Ribosome-binding factor A is a bacterial protein that assists maturation of the small ribosomal subunit, and the target here was the version from Desertifilum.

Target sequence: MATGRRVSRVASLIKREISQMLLNDIKDDRVGAGMVSVTDVDVSGDLQHAKVFVSIYGTDEARAETMEGLRSATPFVRSELGQRVRLRRTPEVIFLEDRSLERGDRILHLIDQLKPLSSSMDEEDIGAEE

The site ran along a helical stretch near the target's C-terminus, bearing I107, L108, L110, I111, L114 and L117 and ending in an acidic tail. Beside it lay strand residues D40, D42 and F53 and loop residue D98. The starting design was a 71-residue minibinder of two helices joined by a loop.

Starting sequence: HSEEELRRFMRRHNRMKRNAKEAFQEVAEVIEDSGMPSSTQEKLREVLRERQEDFERRAQKRLERFLRRMQ

In silico complex, binder last:
Amino acid sequence: MATGRRVSRVASLIKREISQMLLNDIKDDRVGAGMVSVTDVDVSGDLQHAKVFVSIYGTDEARAETMEGLRSATPFVRSELGQRVRLRRTPEVIFLEDRSLERGDRILHLIDQLKPLSSSMDEEDIGAEE
Amino acid sequence: HSEEELRRFMRRHNRMKRNAKEAFQEVAEVIEDSGMPSSTQEKLREVLRERQEDFERRAQKRLERFLRRMQ
């Protein structure tokens, strides 16, 4: 059973190795369509699954093309990871686009919409207590 | 002052708190379902928690002001 510290350490190691592979080793031309960086890796507690989040700079078309290339390259990446990171079993790898800038901003706006609940916007009569 | 005023205030006050709690819970679900990295989700949950604590603090102050005025 893996500890939170061990899970975190494995995630950092995977992030480093896959970042190096993206720079040097993946030969699929679609991966070069946009600028790709690994932003985060979430590893399951049993160390069997790794979600590799990537940020891609480019047009919508370049981003889609890059994700398709990464999906195609996944077996190669997993095989290379197994050689570079000596775990008892190599985790399954899935590449996910990191849309946190867009999605996080949307959620912060949702949180800001809760402000009126503090200012008693729900009922017009409440303001009369002053 | 009247006991009717207090009952009306307390009904509105409790409804406001209930509605806010439901709204905060809905945003927490949006965060959970977002598909973002776990670290990002946790940061957003902390922002949400801070906003909820601020709401509860302000709601308590409103109640205290009302009760002072009833004296």

Both binder helices lay against the target's helical stretch, while the loop and the start of the second helix met the strands. All structures and binding changes described here were computed, and none was observed experimentally. Each trial mutated the best binder so far, termed the parent sequence, and was compared with it.

The first trial, S38R, was computed to leave binding flat. At the start of the binder's second helix, arginine kept the backbone hydrogen bond to target D42 but traded serine's other bond to it for packing and a hydrogen bond to the V43 backbone. The exchange was apparently even, and the parent sequence stood.

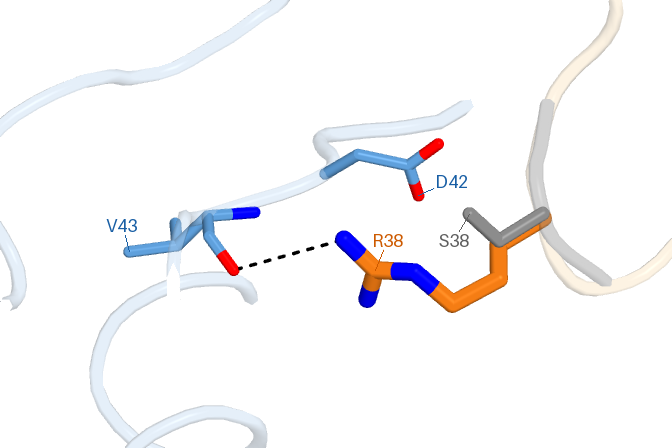
S38R beside target D42 and V43, with the old side chain gray, the new one orange and target residues blue. In every panel, a dashed line is a polar contact in that particular model; the text follows the consensus of the predictions, so the two can differ.

Carrying L44Y, the binder was predicted to bind better. In the second helix, leucine had packed against target I107 and L108; tyrosine kept both and also reached G104. Glycine leaves a hollow on a helix surface, which the larger ring plausibly filled. Binder R58 also gained a salt bridge to target D122, although that had appeared with the neutral S38R too. This variant became the parent sequence.

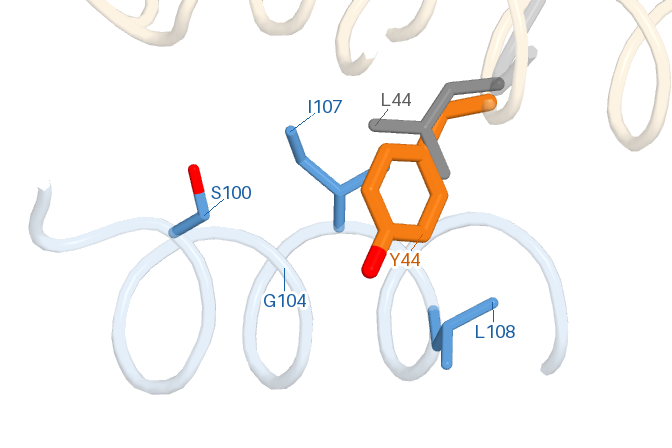
L44Y with target S100, G104, I107 and L108.

After E5A, the modelled interface was about as stable as before. Neither residue at this early position in the first helix made steady contact with the target, and the mutation was not kept.

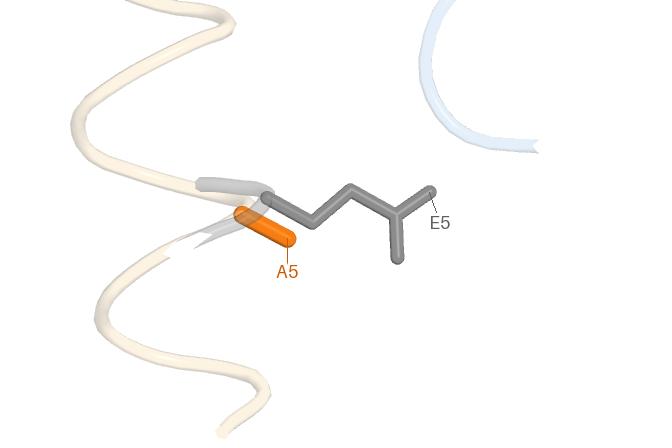
E5A, with the old binder laid onto the new pose and no target residue near enough to draw.

Together, R12K, F55W and R58Y appeared neutral for predicted binding. In the first helix, K12 gained packing against target M121 and a salt bridge to D122. In the second, W55 and Y58 both settled on target P116, giving up the contacts of F55 with L117 and M121 and of R58 with S118 and D122. With neighboring contacts also shifting, gains and losses may have cancelled. None was retained.

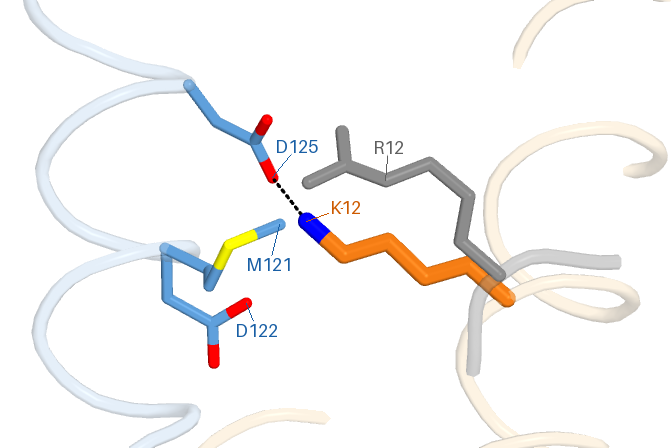
R12K with target M121, D122 and D125.

With R69T, the binder was expected to hold the target as before. Near the end of the second helix, neither arginine nor threonine engaged the target steadily, and the parent sequence was unchanged.

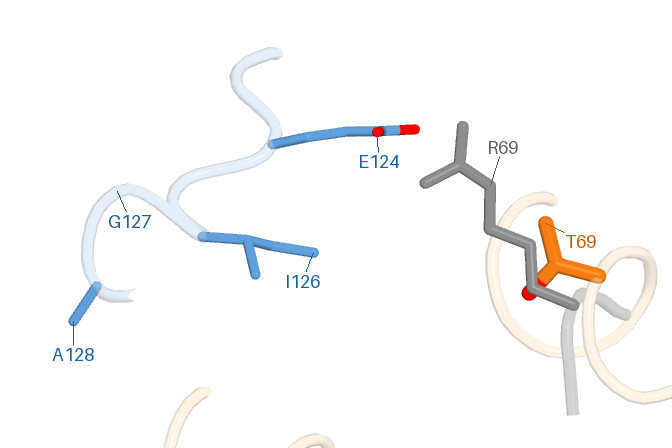
R69T near target E124, I126, G127 and A128.

M36L was predicted to be highly detrimental and was discarded. The loop methionine had packed against target S100 and R103, and leucine kept both while adding R99, so the contacts did not explain the loss. Possibly a branched side chain fitted this junction less well than slender, flexible methionine.

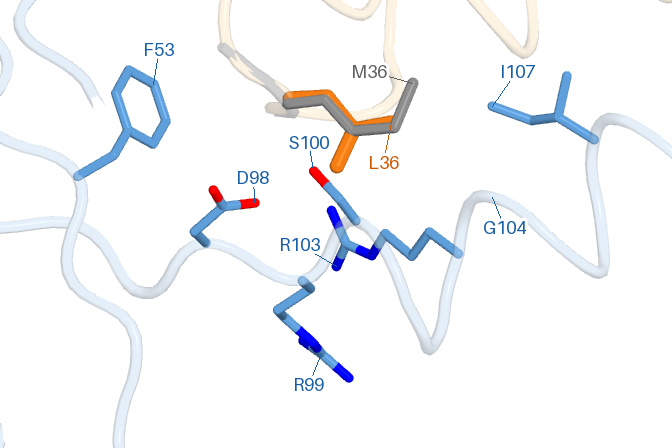
M36L among target F53, D98, R99, S100, R103 and I107.

The combination of M16I, A20V and P37W was computed to be strongly negative for binding, and gave no reliable binding mode. In the parent sequence, M16 and A20 of the first helix had respectively packed against target M121 and grazed L117, while loop residue P37 rested on D40, F53 and D98. Either the β-branched residues in the helix or the bulky tryptophan could have been responsible. All were dropped.

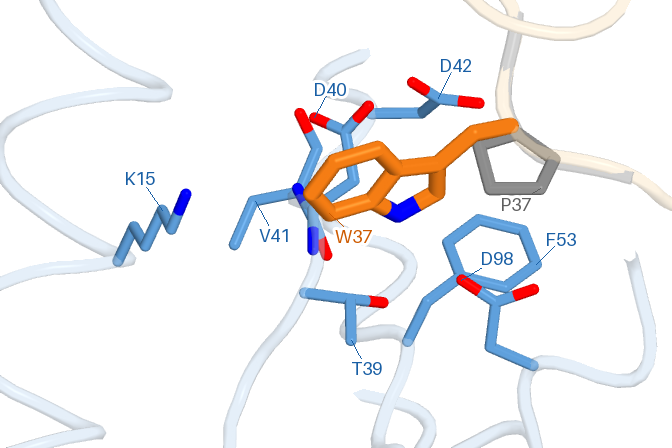
P37W, with the variant laid onto the earlier design's pose, near target D40, D42, F53 and D98.

Carrying P37F alone, the binder was severely impaired in predicted binding and could not be placed with confidence. Although phenylalanine might seem a natural partner for target F53, proline's compact ring and restricted backbone probably mattered more at the turn into the second helix. Proline was retained.

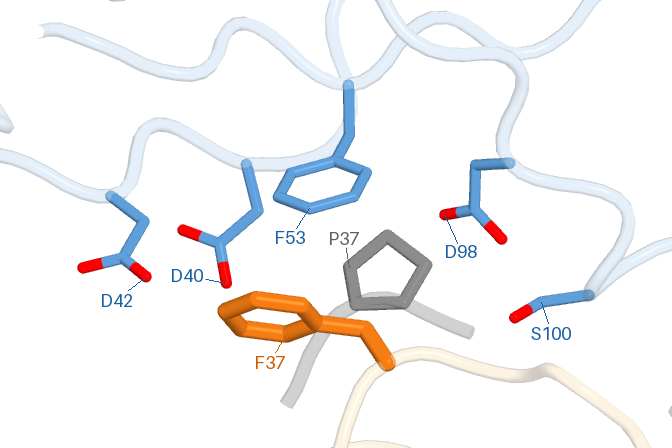
P37F facing target D40, D42, F53, D98 and S100.

After M16F, D54L and F55M, the modelled interface was roughly as stable as before. F16 extended methionine's contact with target M121 to L117 and S118. In the second helix, M55 left L117 and M121 for S118, and L54 lost aspartate's marginal touch on S118. An aromatic ring on one helix may have compensated for its removal from the other. The parent sequence stood.

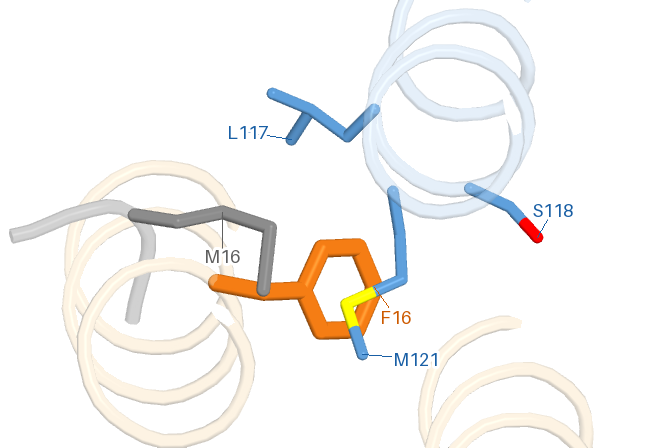
M16F against target L117, S118 and M121.

Y44V appeared to compromise predicted binding and was rejected. Valine reached only target I107, losing G104 and L108. New contacts from binder V47 to target L108 and from R51 to K115 evidently did not compensate, consistent with a need for a large side chain at position 44.

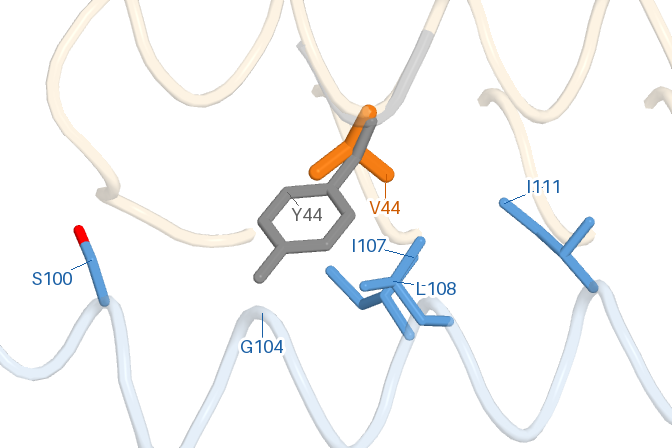
Y44V with target G104, I107, L108 and I111.

With E5V, F24Y and P37E, the binder was expected to bind far more loosely, and its placement became uncertain. Position 5 had been free of steady contacts, but F24 in the first helix had packed against target L114, where a hydroxyl might be unwelcome. Glutamate both removed the proline and would have brought negative charge toward target D40 and D98. These effects could not be separated, and the set was discarded.

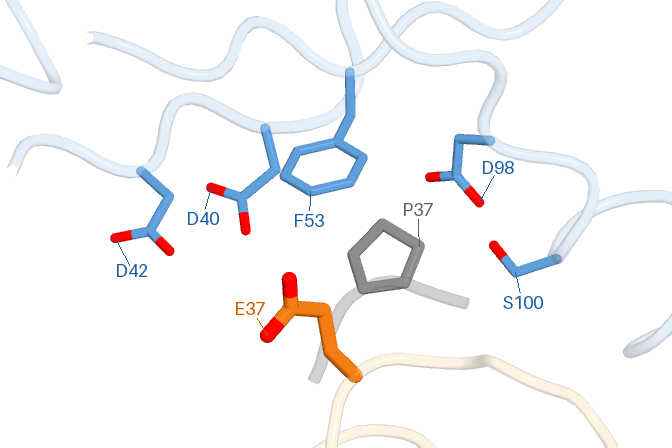
P37E near target D40, D42, F53 and D98.

P37N was predicted to be very damaging, with no dependable model of the complex, and was not kept. Asparagine is modest in size and common in turns, so its failure suggested that excess bulk was not the whole problem at position 37. The shape and rigidity of proline against target D40, F53 and D98 seemed to matter.

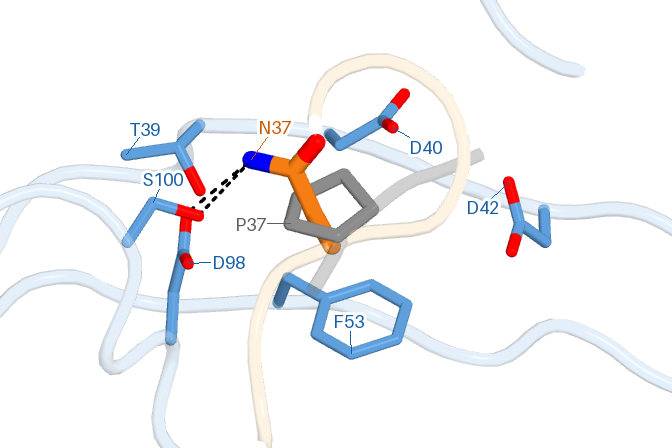
P37N beside target D40, D42, F53 and D98.

Computed binding fell sharply with P37V, R62E and R69P, which left the binder without a well-defined position. Besides removing the loop proline, this set replaced R62, which had packed against target M121, with an acid near the acidic tail, and put a helix breaker late in the second helix. Losing P37 may have sufficed, but no cause was isolated. The parent sequence remained.

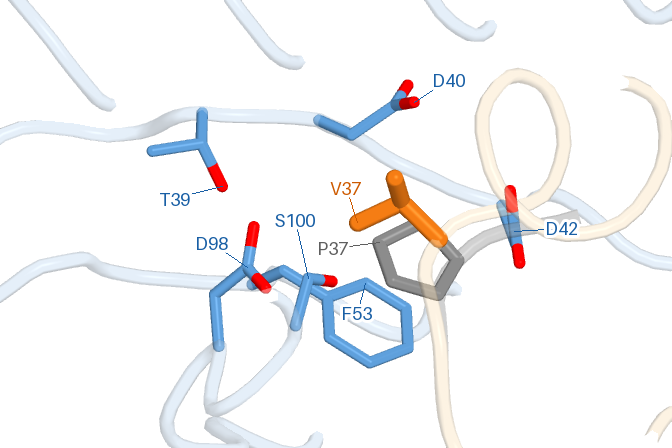
P37V, with the variant laid onto the earlier design's pose, near target D40, F53 and D98.

Carrying Y44E, the binder was greatly impaired in predicted binding, and no convincing complex emerged. A carboxylate is costly to bury and presumably suited the nonpolar patch of target G104, I107 and L108 even less than valine had. Tyrosine stayed.

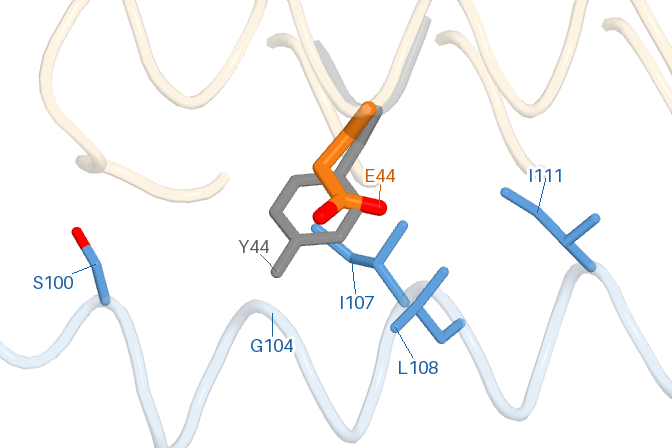
Y44E facing target G104, I107, L108 and I111.

After A20P, Y44N and R58Q, the interface was predicted to be much less stable, and its geometry was unresolved. Proline could have distorted the first helix near target L117, asparagine removed the ring from the G104 patch, and glutamine lacked the charge for the salt bridge to D122. Any of these might have contributed, and none was carried forward.

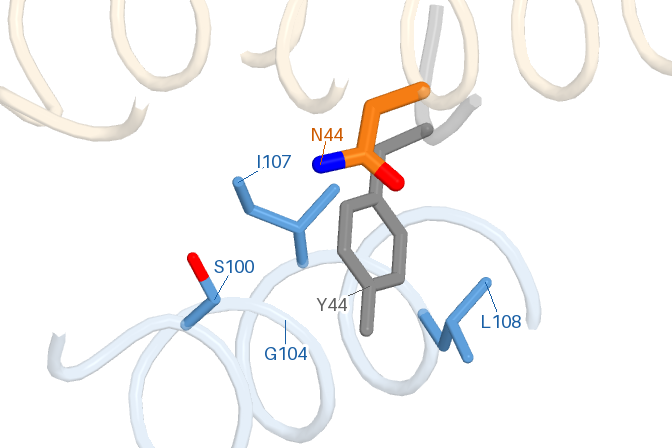
Y44N with target S100, G104, I107 and L108.

Together, M16Q, S38R and R62K appeared to boost predicted binding. Q16 and K62 packed against target M121 as their predecessors had, presumably through their aliphatic portions. R38 again lay against target D42 and bonded to the V43 backbone. Since S38R alone had been neutral in the starting design, the contacts offered no clear explanation, and no single mutation could be credited. All three entered the parent sequence.

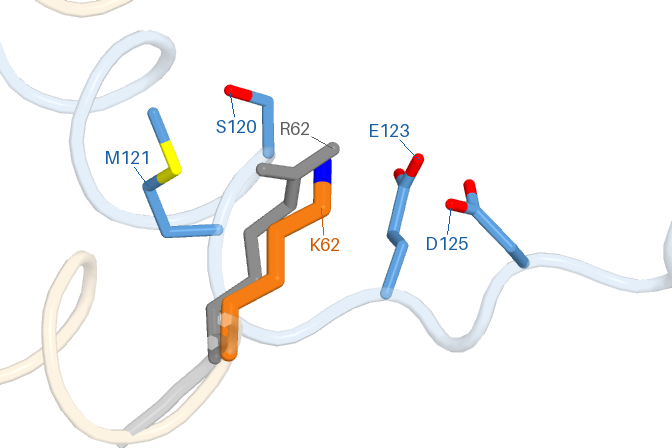
R62K near target S120, M121, E123 and D125.

With R12K, E29N and T40A, the binder was expected to bind as before. Position 12 moved its salt bridge from target D125 to E130, suggesting that the tail offered interchangeable acidic partners. Position 29 in the first helix stayed without steady contact, and position 40 in the second still only brushed target S100. The mutations were not adopted.

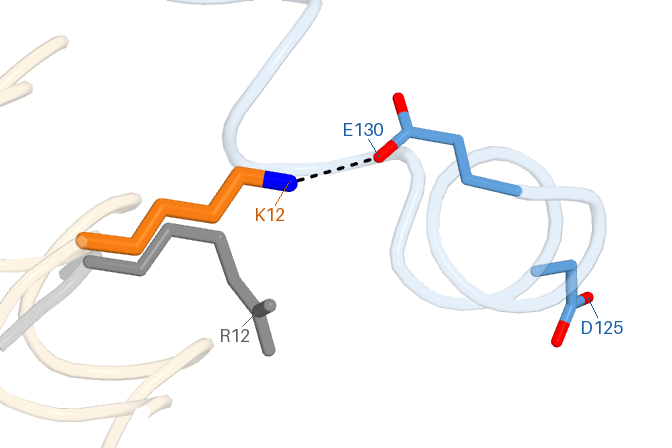
R12K with target D125 and E130.

R49E was predicted to be neutral and was not kept. This second-helix position made no steady target contact with either charge. Elsewhere, binder A20 gained packing against target L117, while R51 lost its hydrogen bond to the I111 backbone.

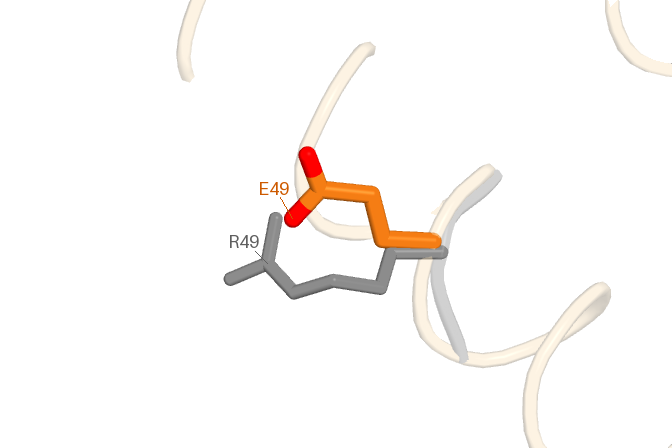
R49E, with no target residue close enough to draw.

P37F, tested on the updated parent sequence, was again computed to be strongly negative for binding and was rejected. The packing against target D40, F53 and D98 gave way to an uncertain placement, so the mutations adopted since had not relieved the apparent dependence on proline.

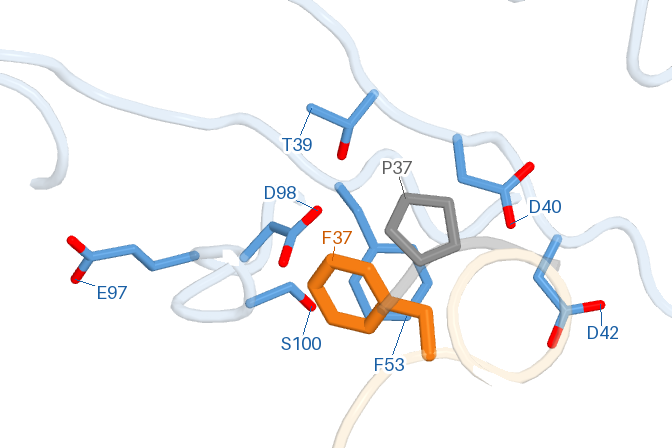
P37F near target D40, D42, F53, E97 and D98.

The best design overall carried M16Q, S38R, L44Y and R62K. It had a confidently modelled interface and was predicted to bind far better than the starting design.

Final sequence: HSEEELRRFMRRHNRQKRNAKEAFQEVAEVIEDSGMPRSTQEKYREVLRERQEDFERRAQKKLERFLRRMQ

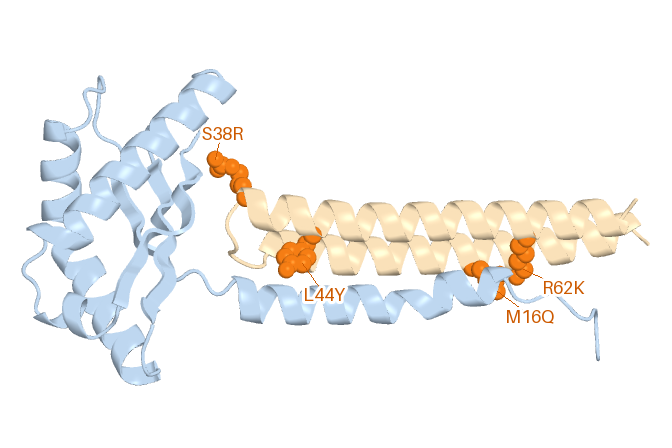
The final complex, with the target pale blue, the binder pale orange and side chains that differ from the start as orange spheres.

For this target, the predictions favored proline at binder position 37 against target D40, F53 and D98, methionine over leucine at 36 against S100 and R103, and a large, mostly nonpolar side chain at 44, where tyrosine covered G104, I107 and L108. Binder F24, V27, V30, I31, V47 and L48 completed the hydrophobic face against target I107, L110, I111 and L114, with R51 pairing with D112, although these were not tested individually. Binder positions 38 and 39 supplied hydrogen bonds to the strand, and 38 accepted serine or arginine. Toward the target's tail, the modelled interface used long side chains around M121 and basic residues near the acids, but tolerated more variation, as did binder positions 5, 49 and 69. The predictions argued most clearly against replacing P37, introducing leucine at 36, or placing a small or acidic residue at 44.